# A minibinder against a cystatin domain-containing protein from Colocasia esculenta

Target sequence: MRNQDGQGECDDYPITTQKTTSRMSLSDDERDVDSYTRTDDVSDTRIDEVAKFAVAAYNRQTGKALVFIRVVRSEHQVLPRGVNYKLVVEAATPAGVTNVYKAVVHEEERKLTFVSFVPVL

Starting binder sequence: QRHKFRYRSYKFTKEQVESMFNAFEENYLQRYGSLDGLSESRIREVFTKMDFAEEQMDDFFDFLADNYGIDGDETISLDEFREAFRDFFAPQ

Backbone model:
Amino acid sequence: MRNQDGQGECDDYPITTQKTTSRMSLSDDERDVDSYTRTDDVSDTRIDEVAKFAVAAYNRQTGKALVFIRVVRSEHQVLPRGVNYKLVVEAATPAGVTNVYKAVVHEEERKLTFVSFVPVL
Amino acid sequence: QRHKFRYRSYKFTKEQVESMFNAFEENYLQRYGSLDGLSESRIREVFTKMDFAEEQMDDFFDFLADNYGIDGDETISLDEFREAFRDFFAPQ
């Protein structure tokens, strides 16, 4: 009774997982661009805190007084040394003019760092 | 008659009014170096930078005169200004 073990198994795979490995090595550059994942709970108090931080930092930098209203959408990207947040934030001027803004904030070791805050028009 | 509130395009919550006041306090301190005795002209300059509407500023100073008896020559204490700001921007 012959066993097919050696034939089928040997061939398959070294899988050259080396091919796969090579490919993974070559794709280092790609990890930086669109690896954001939607944060499912936009009502999360942490996400609100991150958004309020961004608004406050923008106000301090510009001397404006935008008022945080709500987070419309939240995405995050886990990095080797922290987390990046991309938020869509609704905020109003003191005159009551409401606009939507895109905010980027970095978190590392529980510290938030302002990256950007720009109107979405 | 003494209280001529204008319609606002947005009603602020208490938390939002506090956020606006904190921004004012920081900007005023940064620009003038002190929060002791705020003057109308300085308050107006800071409000303008912060994108308050001119109509809001005029209405606010009318409110101060009508309800606090403060004229344009007097300085306003920070505590008095804070109370007036809260009352004006978030009437209950």

Every structure and outcome below reflects how a predictive model sees the interface, and none comes from an experiment.

## The binder's second helix and the loop before it

The first mutant carries N27L, and its predicted binding is weaker than that of the template, the best design so far and at this point the starting sequence. In the binder's second helix, N27 rests against the target's loop residue G63 and forms a hydrogen bond with its backbone. Leucine keeps the packing but has no polar group to offer. Glycine leaves the main chain unusually accessible, so an amide seems a better partner here than a hydrocarbon.

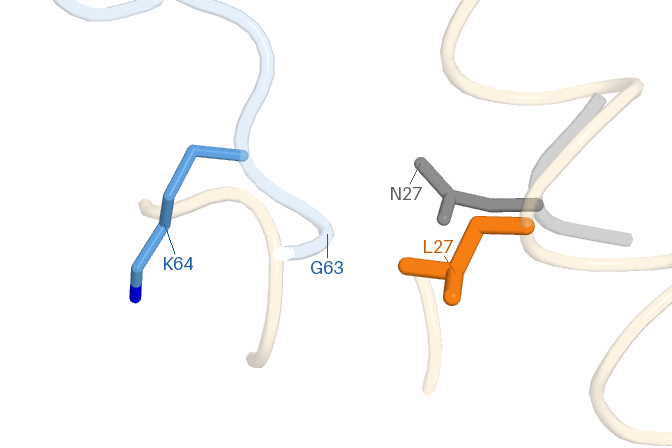
N27L beside target G63 and K64, with the old side chain gray, the new one orange and target residues blue. Only one of the repeated predictions is pictured each time, with dashes for its possible hydrogen bonds; the discussion ignores those that don't recur across predictions.

Relative to the template, the S9A and F12I mutant probably binds about the same. Both sites lie in a binder loop, and position 9 has no lasting contact in either form. F12 lies against target V67 and P94, which isoleucine fails to hold. Binder Y10 picks up target A92, while binder M20 and A23 lose nonpolar contacts and the salt bridge from binder E15 to target K52 disappears. The contacts do not explain why these losses cost so little.

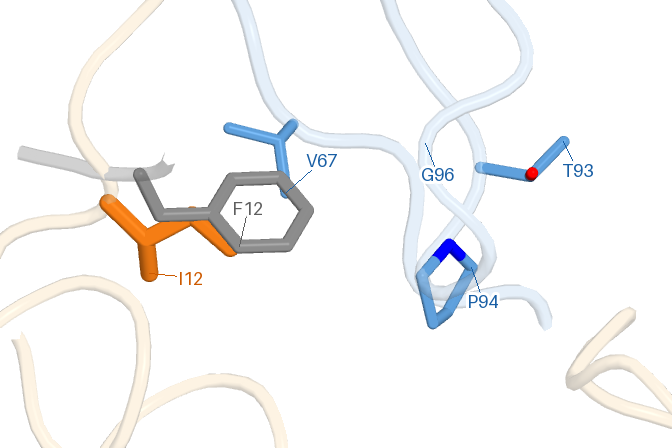
F12I with target V67, T93, P94 and G96.

What A23V does, in the model, is boost binding. Alanine at this second-helix position sits against target A65, whereas valine meets G63, next to binder N27. A modestly larger nonpolar side chain plausibly fits more snugly against the target's loop. A23V is carried forward in the new template.

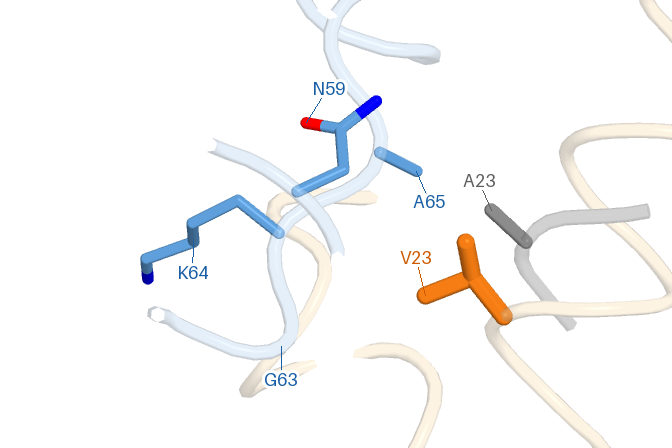
A23V with target N59, G63, K64 and A65.

With S19Q, affinity for the target will probably stay about where it is. Binder S19, one helical turn before V23, makes no consistent contact, and the longer glutamine only grazes target A56. The position appears to lie at the rim of the interface, and serine stays.

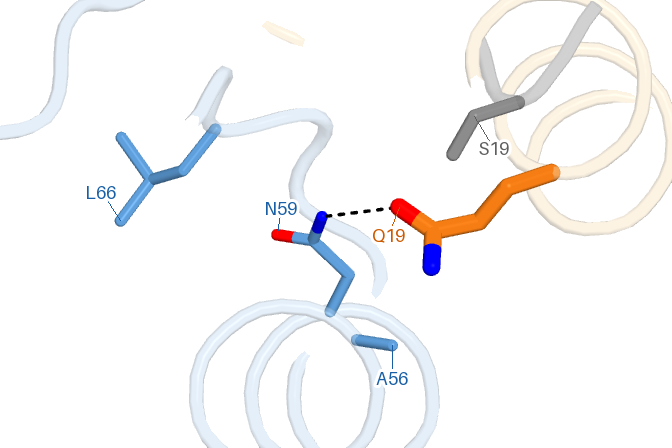
S19Q with target A56, N59 and L66.

## The binder's 49–56 segment and its neighbours

Engineered into the template, F52V and Q56R are predicted to loosen binding greatly. Binder F52, in the loop between the third and fourth helices, covers target P94, and Q56 in the fourth helix forms a hydrogen bond with that proline's backbone. Valine still touches P94, but arginine finds no stable partner. The binder shifts, its D51 leaving target T93 and its Y10 engaging target I69, A92 and G96. Aromatic rings pack well on proline, so either the missing ring or the missing hydrogen bond could be responsible.

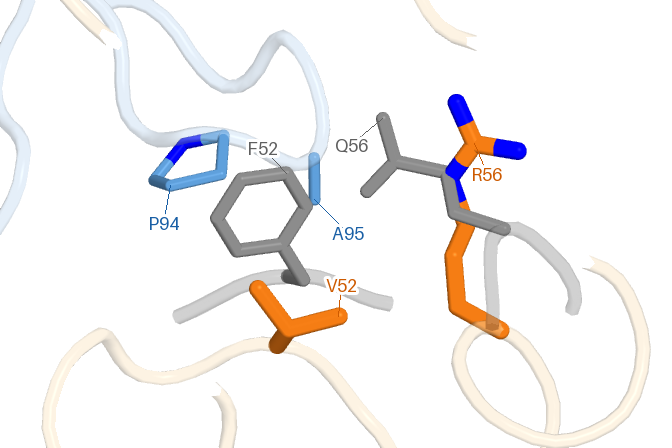
F52V and Q56R with target P94 and A95.

The next mutant combines V23F with F52W, and its computed binding is far weaker than the template's. Tryptophan remains on target P94, but phenylalanine gives up valine's contact with G63 and merely brushes target N59, A65 and L66. Binder N27 loses its hold on G63, and binder K49 loses its backbone hydrogen bond to target K64. New contacts from binder Y10 and F12 do not compensate. The added bulk may pry the binder off the target's loop, although neither ring can be singled out.

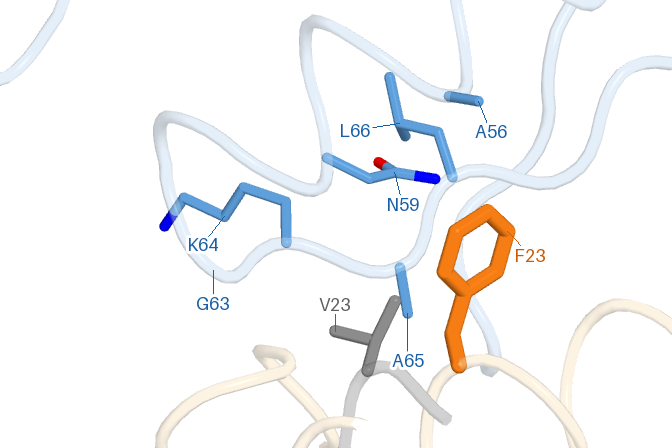
V23F with target A56, N59, G63, K64, A65 and L66.

Compared with the template, K49R with D51E probably binds about equally well. At position 49, in the binder's third helix, arginine keeps the backbone hydrogen bond to target K64 but no longer lies against G63, and N27 also loses its packing there. In the adjoining binder loop, glutamate retains aspartate's salt bridge to K64 and its packing on K64 and T93, and adds a main-chain hydrogen bond with target A95. Both substitutions conserve charge, and the gains and losses may cancel. The template is unchanged.

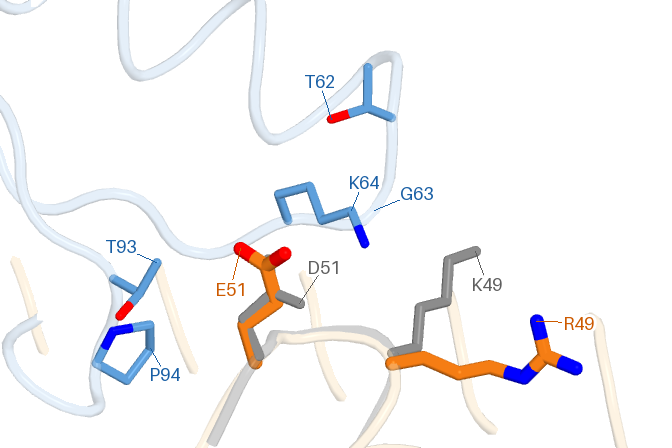
D51E and K49R with target T62, G63, K64, T93 and P94.

The predicted effect of Q16N together with D51E is to strengthen binding. In the binder's second helix, Q16 lies against the target's strand residue V67, which the shorter asparagine only skims, and binder K49 loses its packing on G63. E51 again keeps the salt bridge to target K64 and adds the main-chain bond to A95. That bond is an attractive explanation, but it also forms in the preceding mutant without a net gain, and neither substitution is tested alone. Both join A23V in the template.

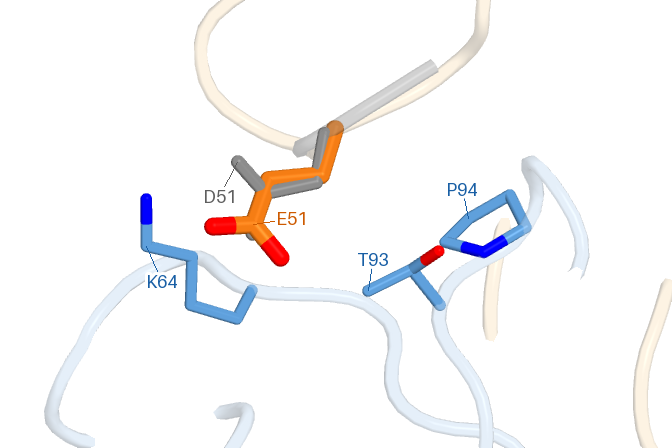
D51E with target K64, T93 and P94.

## The contact with target G63

Given N27H and F52V, affinity will probably decrease. Histidine stays against target G63 without making asparagine's hydrogen bond, and valine stays on target P94 with less surface than phenylalanine offers. The binder's V23 leaves G63, its K49 loses the bond to K64 and its E51 leaves T93, while its Y10 and N16 gain contacts around target I69, A92 and V67. The blame cannot be divided, but a polar side chain at 27 evidently does not guarantee the hydrogen bond.

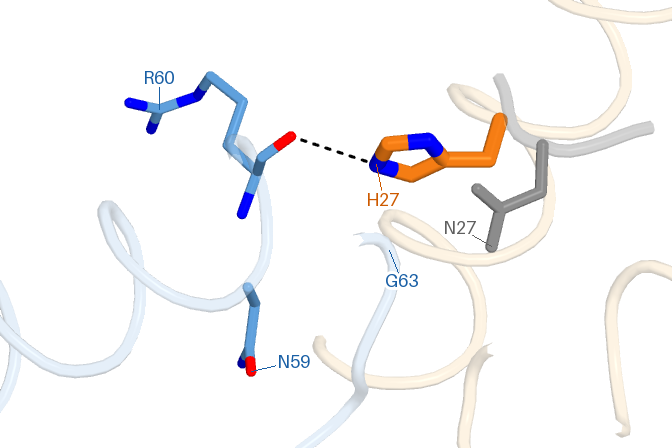
N27H with target N59, R60 and G63.

Introducing S19Q and N27L into the template sharply loosens predicted binding. Glutamine makes only glancing contact with target K52, and leucine touches G63 without bonding to it. Binder V23 slips off G63, and the main-chain bonds from binder K49 to target K64 and from E51 to A95 vanish. Binder E15 pairs with target K52, and N16 and M20 settle on V67, to no net benefit. Since S19Q alone was neutral earlier, suspicion falls on the leucine.

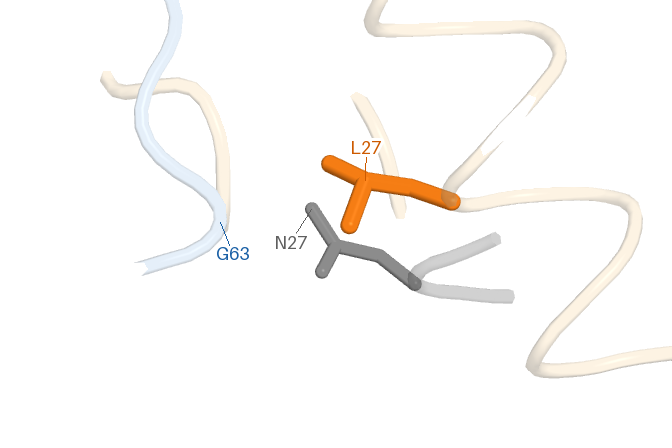
N27L with target G63.

For N27L alone on this template, modelled binding is far weaker. Leucine again packs without a hydrogen bond at target G63, and binder E51 loses its main-chain bond to target A95. This substitution therefore suffices for a large loss, larger than it causes in the starting design. N27 may help hold the whole binder in register.

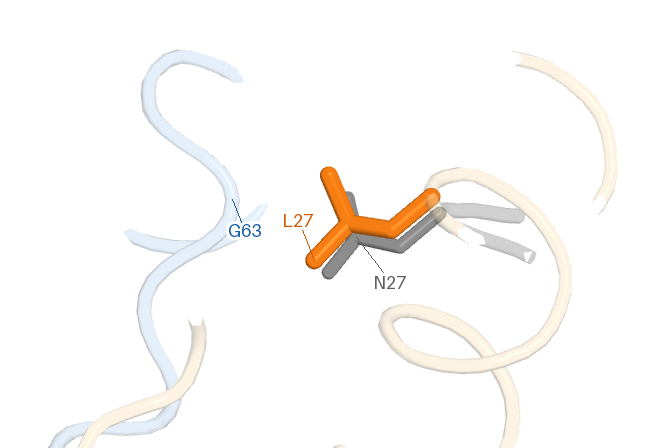
N27L against target G63.

## The second helix and the loop facing target K64

Relative to the template, N16M with M20K probably binds much worse. In the template's second helix, N16 lightly touches target V67 and M20 lies on target P94. The model cannot place the mutant reliably, so its contacts are unknown. A charged lysine on a nonpolar patch is a plausible cause, but the methionine at 16 cannot be cleared.

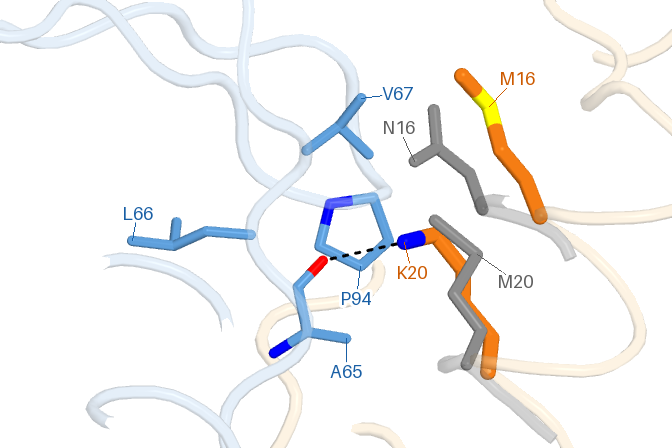
M20K and N16M with target A65, L66, V67 and P94.

What V23H and K49E do is greatly reduce predicted binding. Histidine leaves valine's place on G63 for the target's N59 and R60, and binder N27 stops packing on G63. Glutamate at 49 preserves the bond to target K64, as befits an interaction made through the backbone. Like phenylalanine, histidine may be too large for position 23, though the charge reversal at 49 could also contribute.

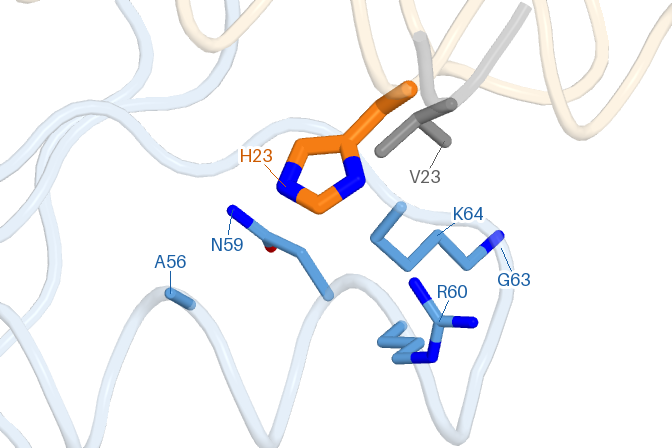
V23H with target A56, N59, R60, G63 and K64.

With E51H and A53H, affinity is expected to fall steeply. Histidine at 51 still touches target K64 but loses the salt bridge, the packing on T93 and the main-chain bond to A95. In the same binder loop, A53 fits against target A95, which its replacement scarcely reaches. Binder V23 and K49 also lose their holds on G63 and K64, despite gains elsewhere by binder F5, E15 and N16. Both the lost charge and crowding in the loop are credible causes.

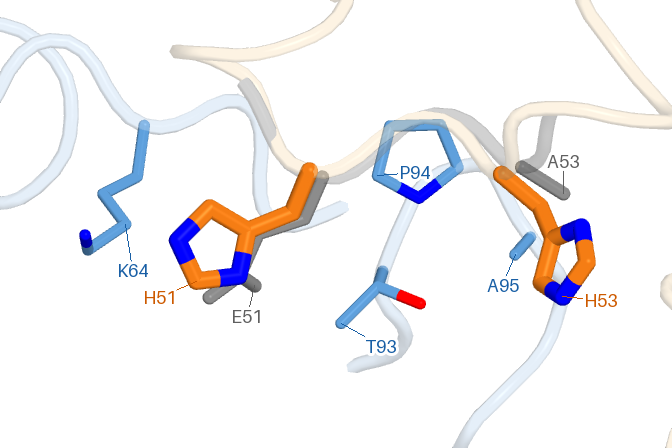
E51H and A53H with target K64, T93, P94 and A95.

Built into the template, N27Y markedly loosens binding in the model. Tyrosine lies against target G63 but makes no hydrogen bond to its backbone, and a new salt bridge between binder E15 and target K52 does not make up for it. Leucine, histidine and tyrosine all keep the packing and lose the bond, which suggests that asparagine's short, well-placed amide is what matters.

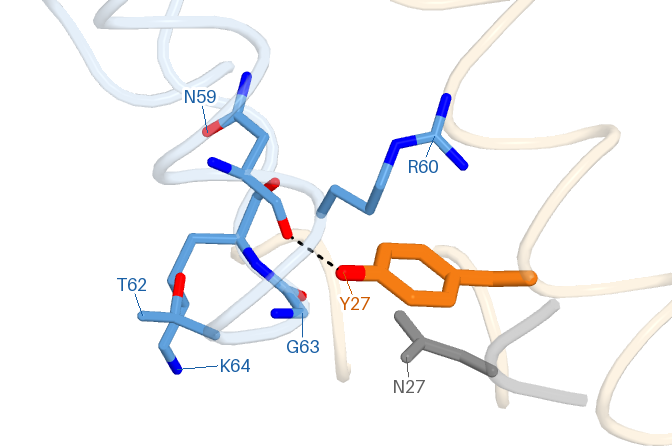
N27Y with target N59, R60, T62, G63 and K64.

The E51L mutant has far weaker predicted binding than the template. Leucine preserves the packing on target K64 and T93 but loses the salt bridge and the main-chain bond to A95. Added contacts from binder Y7 and Y10 do not rescue it. Aspartate and glutamate both pair with the target's lysine, while histidine and leucine do not, so negative charge appears to be the key property here.

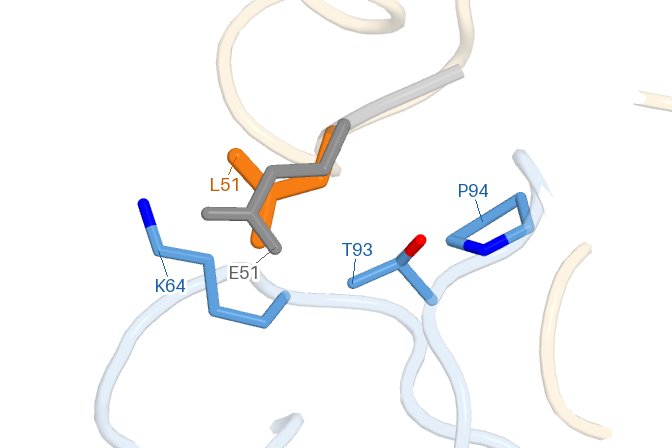
E51L with target K64, T93 and P94.

Set against the template, M20V probably binds far worse. Methionine reaches from the binder's second helix to target P94, whereas valine contacts A65 instead. Nonpolar character alone seems insufficient: the shorter, branched side chain presumably cannot span the gap, and it is also less suited to a helix.

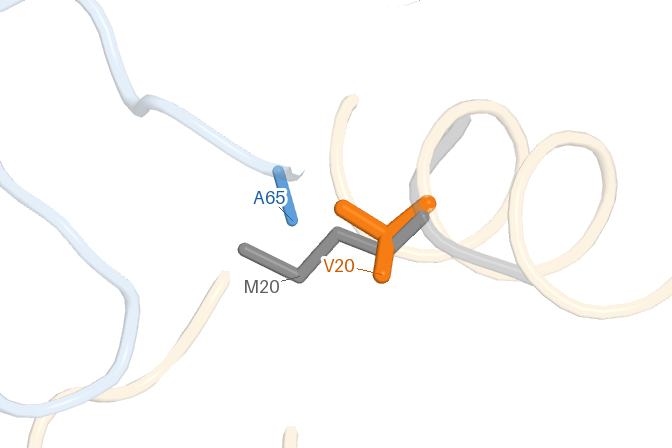
M20V with target A65, the old binder laid onto the new pose.

## The assembled interface

The best design carries Q16N, A23V and D51E. It is predicted to bind better than the starting design, and its interface is modelled with confidence.

Final binder sequence: QRHKFRYRSYKFTKENVESMFNVFEENYLQRYGSLDGLSESRIREVFTKMEFAEEQMDDFFDFLADNYGIDGDETISLDEFREAFRDFFAPQ

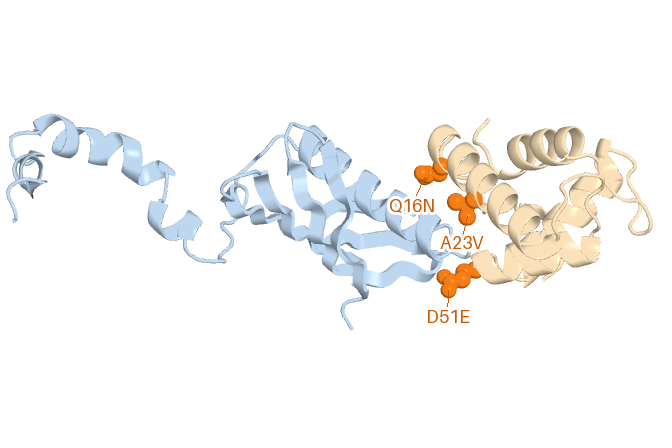
The whole final complex, with the target pale blue, the binder pale orange and side chains that differ from the start as orange spheres.

## What this target wants from a binder

The predictions favor a binder that grips the target's loops at G63–A65 and P94–A95. The clearest preferences are asparagine at binder position 27 to bond with the G63 backbone, a compact valine at 23 beside it, an acidic residue at 51 to pair with K64, and a long nonpolar methionine at 20 to reach P94. Glutamate at 51 also comes with a main-chain bond to A95, although its advantage is seen only alongside Q16N.

Around this core, the favored design places binder F52 on P94, Q56 at that proline's backbone, A53 on A95 and M50 on A65. The first three are changed only in paired substitutions and M50 is never changed, so their individual requirements are less certain. Binder position 49 bonds to K64 through its backbone, and positions 9, 12 and 19 tolerate the substitutions tried.

The predictions argue against replacing N27, removing the charge at 51 or shortening M20, and more tentatively against rings at 23 or a charge at 20. Extra contacts at the periphery, such as those of binder Y10 or E15, do not offset a weakened hold on the two loops.